Fitting a nanobody to zebrafish centromere protein M

The surface this nanobody covers on its target, centromere protein M from Danio rerio, takes in one face of a helix, a neighbouring strand and the loop that follows it.

Target: MALLSPYSKVPELNTATVLLVENEEELQNKLANAIVQHEKDFNVNVRLAKKLPLPVENKEARPRIDLIVFIVSLLSERSLQSAESSLSHLHSDCFLGKVCFLVTDARCGSHTQERLVSVRKLAASHHCPVICAEHRTADGVSAAALRLLNILQVSAGMTPMSTTALYLSTLTRCSLTSDLQEDYLQ

Starting binder: EVQLVESGGGLVQPGGSLTLSCAASGFTVSRYTSAWYRQAPGKKRELVAGINVGGSTNYMDSVKGRFTISRDNAKNSVYLQMNSLRAEDTAVYYCATERSWAPDGFFFVGNADLWGQGTLVTVSS

Folding the sequences together gives this model.
Amino acid sequence: MALLSPYSKVPELNTATVLLVENEEELQNKLANAIVQHEKDFNVNVRLAKKLPLPVENKEARPRIDLIVFIVSLLSERSLQSAESSLSHLHSDCFLGKVCFLVTDARCGSHTQERLVSVRKLAASHHCPVICAEHRTADGVSAAALRLLNILQVSAGMTPMSTTALYLSTLTRCSLTSDLQEDYLQ
Amino acid sequence: EVQLVESGGGLVQPGGSLTLSCAASGFTVSRYTSAWYRQAPGKKRELVAGINVGGSTNYMDSVKGRFTISRDNAKNSVYLQMNSLRAEDTAVYYCATERSWAPDGFFFVGNADLWGQGTLVTVSS
């Protein structure tokens, strides 16, 4: 059995890869397009899968994956079961900040609250964040994409430009630019 | 040599139809996931349609029901049939293939392993 490992390849310069896993394959394309189209300081590759495990036969060609997002509809027990099953195929190192859950339909139906509790317990047991998304509007998809980008930035080890400038600003009285970093470092 | 070559772009009236072709050479296109992308002037490149190894397809919402992606394994080619064209469909269209790896249900968005040079589609009266 081939477990998905977060460290199978050396990262590309200024590039991060996110894997979206969704049994229903309904939100994946909208979310992927929103992620790629948002303004950001790094390149993002999105890969889409229905479920894990991934096939073994091309494992040496497998891209590095910096974040794995399980998309779960709370209207569907099958969606949750698929995500739980897929989770068992991850190497334990993935749970050091490289997994999160994105749930939809949290305010729909009588059983969604029970399923939301189940997802939160599952996520908490692996220290994974849970994002609730309004997926039926463009604004909701865009907001979810932005939140995933913020998580990806951390999971991929990226430093945003503004964060770098803030580091340098706390160390000197000078104005903050890329030149400030050179001056500070001598 | 490994390459993708697009053809079939041109000028077409609104409501018209056009078929784009993408000929792959140097590899077997059906072993990988392929997609069509487009880039309008001043806009970012966006996914239009994809087809994976198993033959499943995906489409952006604005083209669903109007565009059809298909693959002809004998000709080692991928096609995009575009019907009911609108002015907002004007763009350079790119064929792309992700050869690094393609499990069942896999599609890609963003950059890919291999890109064609693009073919211009203009929808104008």

Numbering runs sequentially along each chain, with no antibody scheme. The binder's CDR3 lies along the target strand at Val46 to Leu48 and reaches the stretch from Leu54 to Pro63, while its framework and CDR2 meet the target helix at Asn29, Lys30 and Gln37. All structures and outcomes here are computed, and none has been tested by experiment. Each mutant is made from the template, the best binder so far.

1. Q: Binder Pro103, in CDR3, rests on target Pro55. Does P103K tend to improve or spoil predicted binding? A: It seems to do neither, so the template stays. The mutant cannot be placed reliably on the target, leaving the lysine's contacts unknown.

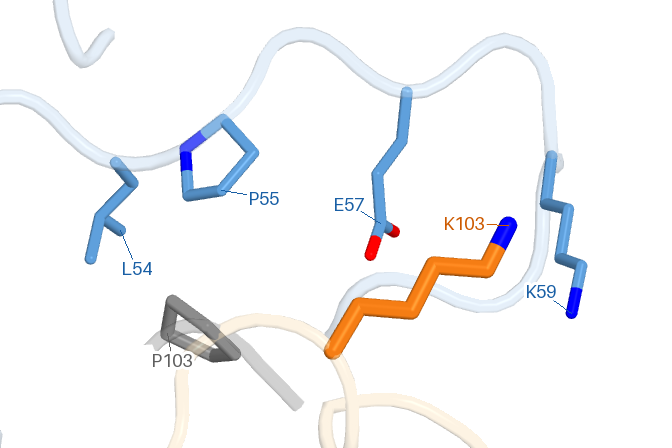
P103K near target Leu54, Pro55, Glu57 and Lys59, with the old side chain gray, the new one orange and target residues blue. Only one of the repeated predictions is pictured each time, with dashes for its possible hydrogen bonds; a bond that most other predictions lack is treated as absent in the text.

2. Q: Binder Asn111, in CDR3, grazes target Asn45 and Arg47. Hypothetically, would N111Q make binding worse or better? A: Neither, by prediction, and it is not kept. The longer glutamine lies against target Asn43, and its backbone hydrogen-bonds to Asn45. The binder also shifts, losing its Asp61 salt bridge to target Lys30 and its Phe107 backbone bond to target Leu48, so gains and losses may cancel.

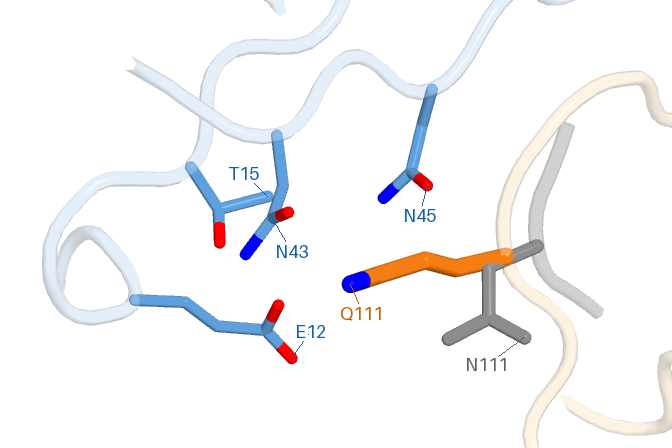
N111Q with target Glu12, Thr15, Asn43 and Asn45.

3. Q: N111E puts an acid at that same light contact with target Asn45 and Arg47. Keep, cut, or indifferent? A: Indifferent; predicted binding is flat, and Asn111 stays. No dependable pose emerges to show whether the charge finds a partner.

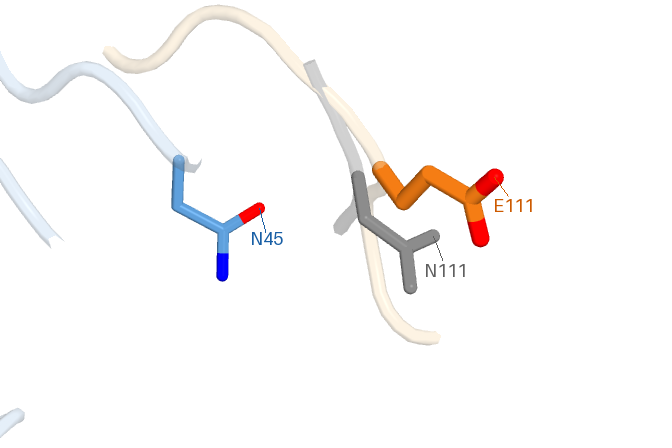
N111E with target Asn45.

4. Q: In CDR3, binder Asp104 brushes target Pro55, and binder Phe106 leans on target Arg47. Would a mutant with D104S and F106L bind less well than the template? A: No, it is predicted to bind far better, and it becomes the template. Ser104 settles against target Pro55, Leu106 reaches target Leu54 as well as Arg47, and the framework backbone gains hydrogen bonds to target Asn33 and Gln37. Smaller side chains may let the binder sit closer, though this mutant alone cannot separate the two mutations.

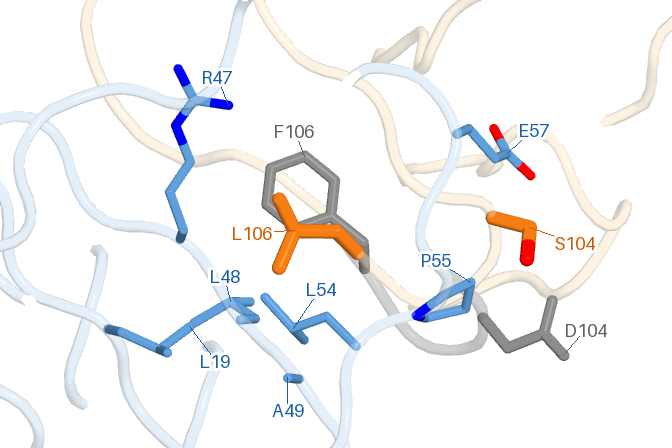
F106L and D104S with target residues including Arg47, Leu54 and Pro55.

5. Q: Binder Val109, in CDR3, sits against target Ala32 and Leu48 and pairs its backbone with target Val46. Does V109L reduce affinity? A: Yes, predicted affinity falls steeply, and valine stays. The mutant has no trustworthy pose. Plausibly the space between helix and strand suits a short, beta-branched residue and cannot take leucine's extra length.

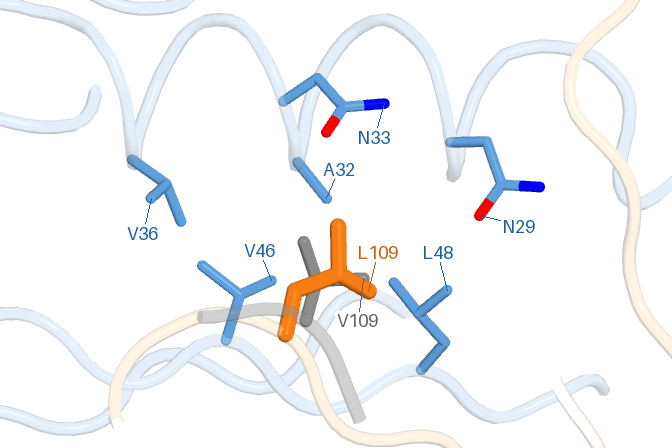
V109L with target residues including Ala32, Val36, Val46 and Leu48.

6. Q: Binder Thr33, in CDR1, has no lasting contact with the target. Does T33D tend to improve or spoil binding? A: On this template it spoils predicted binding badly and is dropped. The binder's placement becomes uncertain, and the contacts do not explain why.

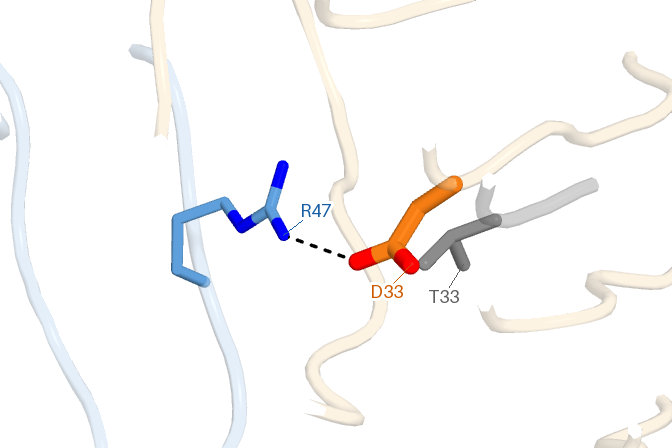
T33D with target Arg47.

7. Q: Binder Glu98, in CDR3, lies against target Arg47 and forms a salt bridge with it. Would E98Y make binding worse or better? A: Probably worse, as computed, so glutamate stays. The tyrosine makes no steady contact, and binder Trp101 loses target Leu54. The missing charge pair is the likely cost.

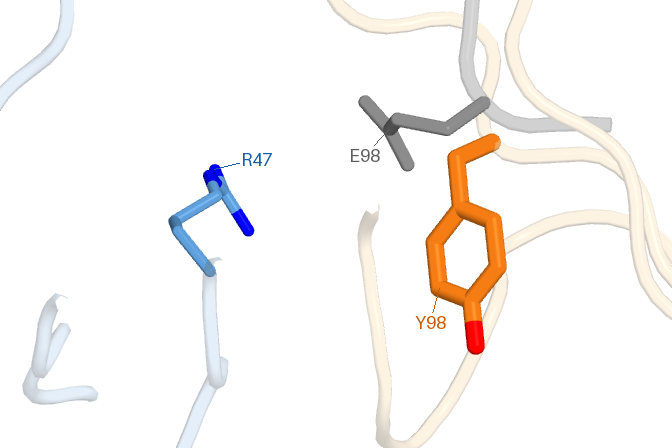
E98Y with target Arg47.

8. Q: Binder Arg31 in CDR1, and Val53 and Ser56 in CDR2, have no stable target contacts, while Pro103 now only skims target Pro55 and Glu57. What is your call on R31S, V53A, S56D and P103A together: keep, cut, or indifferent? A: Indifferent; modelled binding is flat, and the template stands. The first three positions remain disengaged, and Ala103 only grazes target Leu54, Pro55 and Val56. The framework's backbone bond to target Asn33 goes, as does the contact of binder Trp101 with target Ala61.

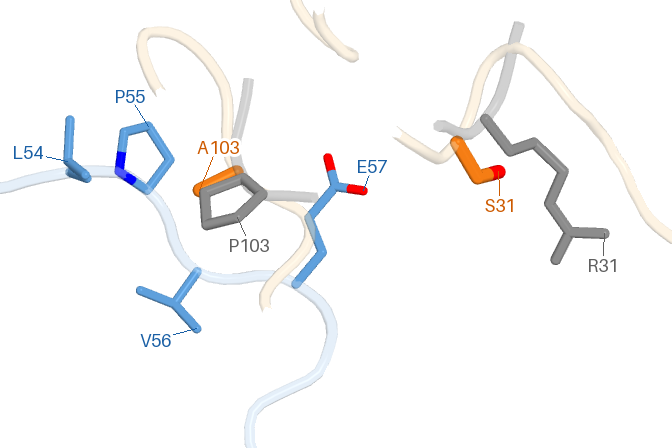
P103A and R31S with target Leu54, Pro55, Val56 and Glu57.

9. Q: Binder Val29, in CDR1, lacks steady target contact, like Arg31 and Ser56, and Pro103 still skims the target loop. Would a mutant with V29F, R31S, S56D and P103A bind less well than the template? A: No, it is predicted to bind better, and all four mutations carry forward. Only Ala103 engages, lying against target Pro55 and Glu57 and forming a backbone hydrogen bond with Pro55. Alanine has the backbone NH that proline lacks, which may help. Yet mutant 8 also has P103A without a gain, so adding Phe29 or retaining Val53 seems to matter indirectly.

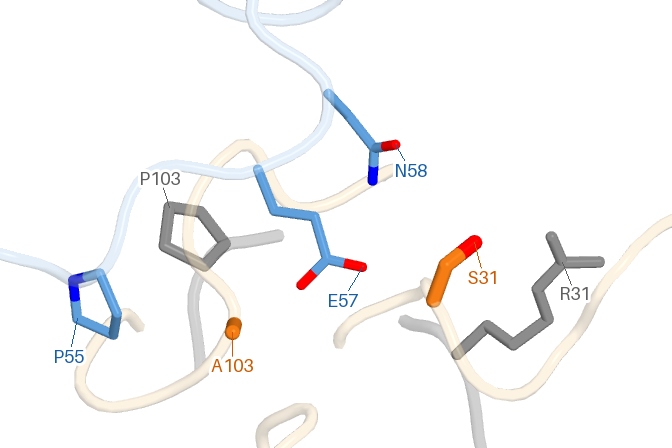
P103A and R31S with target Pro55, Glu57 and Asn58.

10. Q: Binder Ala103 holds that backbone bond and touches target Pro55 and Glu57. Does A103W reduce affinity? A: Yes, predicted affinity drops sharply, and alanine stays. The tryptophan reaches target Leu54, Val56, Glu57 and Pro63, but the backbone bond disappears and the binder moves, pulling its Trp101 off target Leu54 and Arg62. The bulky ring seems to win its contacts at its neighbours' expense.

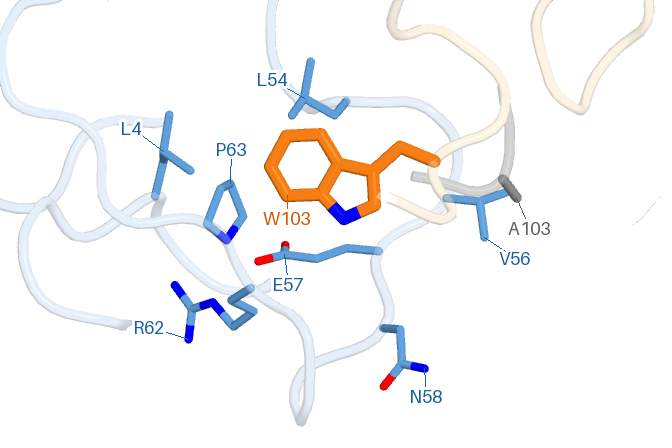
A103W with target residues including Leu54, Val56, Glu57 and Pro63.

11. Q: Binder Trp101 nestles among target Leu4, Leu54, Ala61, Arg62, Pro63 and Ile65, while binder Glu98, Ala103 and Val109 bond to target Arg47, Pro55 and Val46 respectively. Do E98Y, W101V, A103M and V109R together improve or spoil binding? A: They spoil predicted binding severely and are discarded. No reliable pose remains. Removing an acid, shrinking a hydrophobic anchor and putting a charge in a nonpolar site could all hurt, but no single mutation can be blamed.

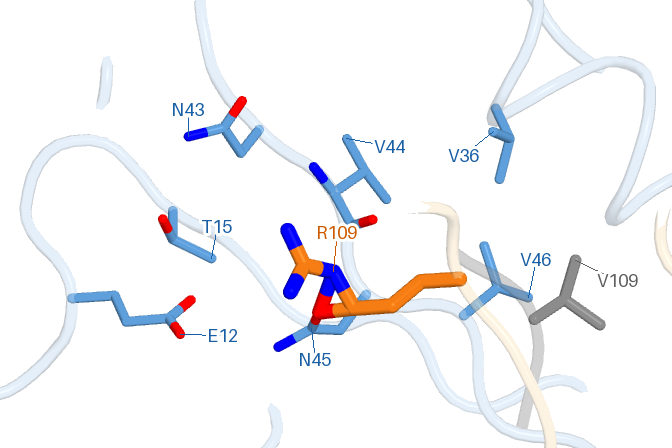
V109R with target residues including Val36, Asn43, Val44 and Val46.

12. Q: In CDR3, binder Arg99 lightly touches target Asn58 and Ala61, and binder Ser100 brushes the same asparagine. Would R99H with S100N make binding worse or better? A: Far worse, by prediction, so neither is kept. His99 has no lasting contact, and Asn100 just reaches target Ala61. Binder Trp101 loses target Leu54 and Ile65, and binder Tyr59 loses its backbone bond to target Asn29. The original pair may hold CDR3 in the shape that seats the tryptophan.

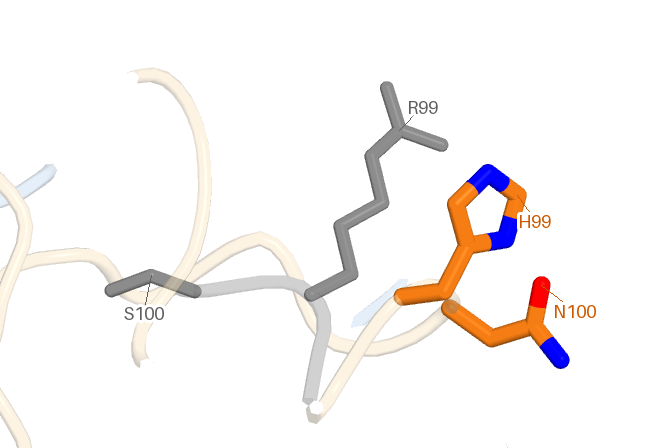
S100N and R99H, with the template overlaid on the mutant's pose and no target residue near enough to draw.

13. Q: Binder Thr33 still has no steady target contact in the current template. What is your call on T33D here: keep, cut, or indifferent? A: Keep; predicted binding improves, and this is the new template. Asp33 makes no steady contact either, so contacts do not explain the gain. Since mutant 6 the template has acquired V29F, R31S, S56D and P103A, which suggests that the effect depends on this background.

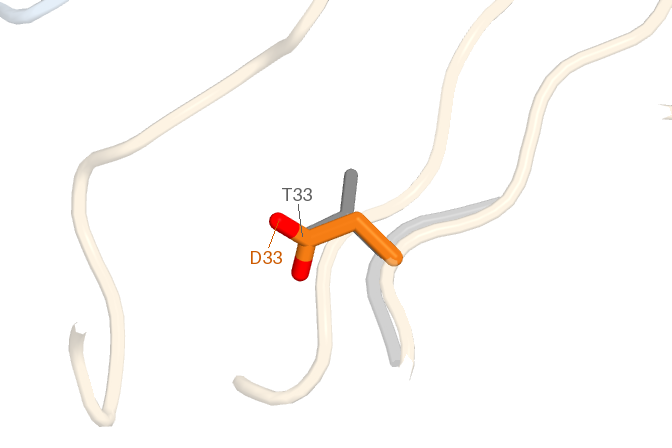
T33D, with no target residue near enough to draw.

14. Q: Binder Val109 still rests on target Ala32 and Leu48, its backbone paired with target Val46. Would the V109E mutant bind less well than the template? A: Yes, far less well in the prediction, and valine stays. The binder shifts, and Glu109 forms a salt bridge with target Lys40 and pairs with target Val44 instead. Binder Lys44 loses target Gln37, and binder Asn58 loses its hydrogen bond to target Asn29. The charge probably cannot sit in valine's nonpolar niche, so the strand pairing slips.

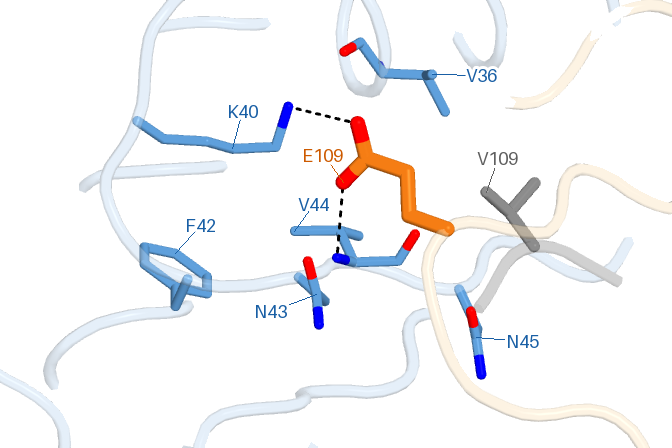
V109E with target residues including Val36, Lys40 and Val44, and the template overlaid on the mutant's pose.

15. Q: Binder Ser104 now makes only glancing contact with target Leu54 and Pro55. Does S104D reduce affinity? A: No, predicted affinity is about unchanged, and serine stays. Aspartate grazes the same residues. Since this restores the starting side chain, F106L looks the likelier source of the gain in mutant 4, although the background has changed.

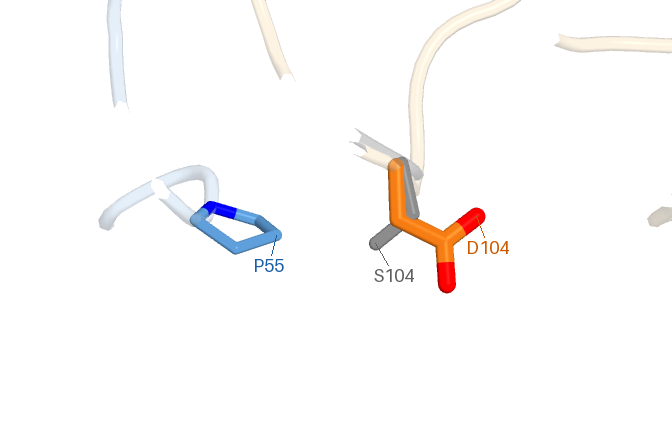
S104D with target Pro55.

The best design overall is mutant 13, carrying V29F, R31S, T33D, S56D, P103A, D104S and F106L. It is predicted to bind far better than the start, with a confidently modelled interface.

Final binder: EVQLVESGGGLVQPGGSLTLSCAASGFTFSSYDSAWYRQAPGKKRELVAGINVGGDTNYMDSVKGRFTISRDNAKNSVYLQMNSLRAEDTAVYYCATERSWAASGLFFVGNADLWGQGTLVTVSS

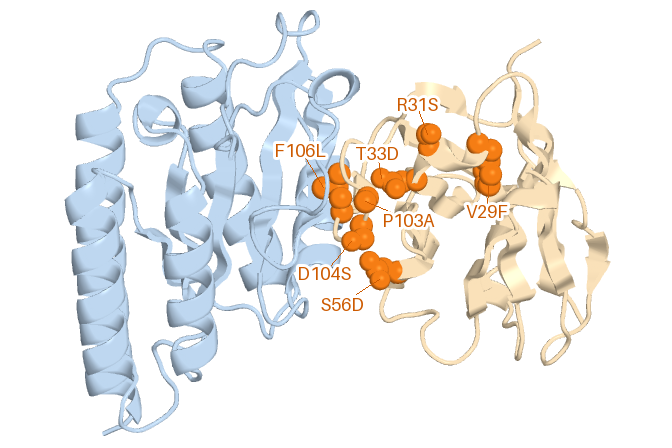
The whole final complex, with the target pale blue, the binder pale orange and side chains that differ from the start as orange spheres.

So what does this target want? The predictions favor a CDR3 whose backbone bonds to the target strand, with binder Phe107 opposite target Leu48 and binder Val109 opposite target Val46. They favor compact, nonpolar valine at binder position 109, probably an acid at 98 to meet target Arg47, and a large aromatic at 101 seated among target Leu54, Pro63 and Ile65. Binder Lys44, Asn58 and Tyr59 hold the target helix through hydrogen bonds.

Small alanine at binder position 103 and leucine at 106 belong to favored combinations, though neither is tested alone and Leu106 is not among the final design's main contacts. Position 104 accepts serine or aspartate, while aspartate at 33 helps only in the later background. The predictions argue against length or charge at 109, tryptophan at 103, and replacing Arg99 and Ser100 with histidine and asparagine. New contacts that come with a shifted pose bring no predicted gain here.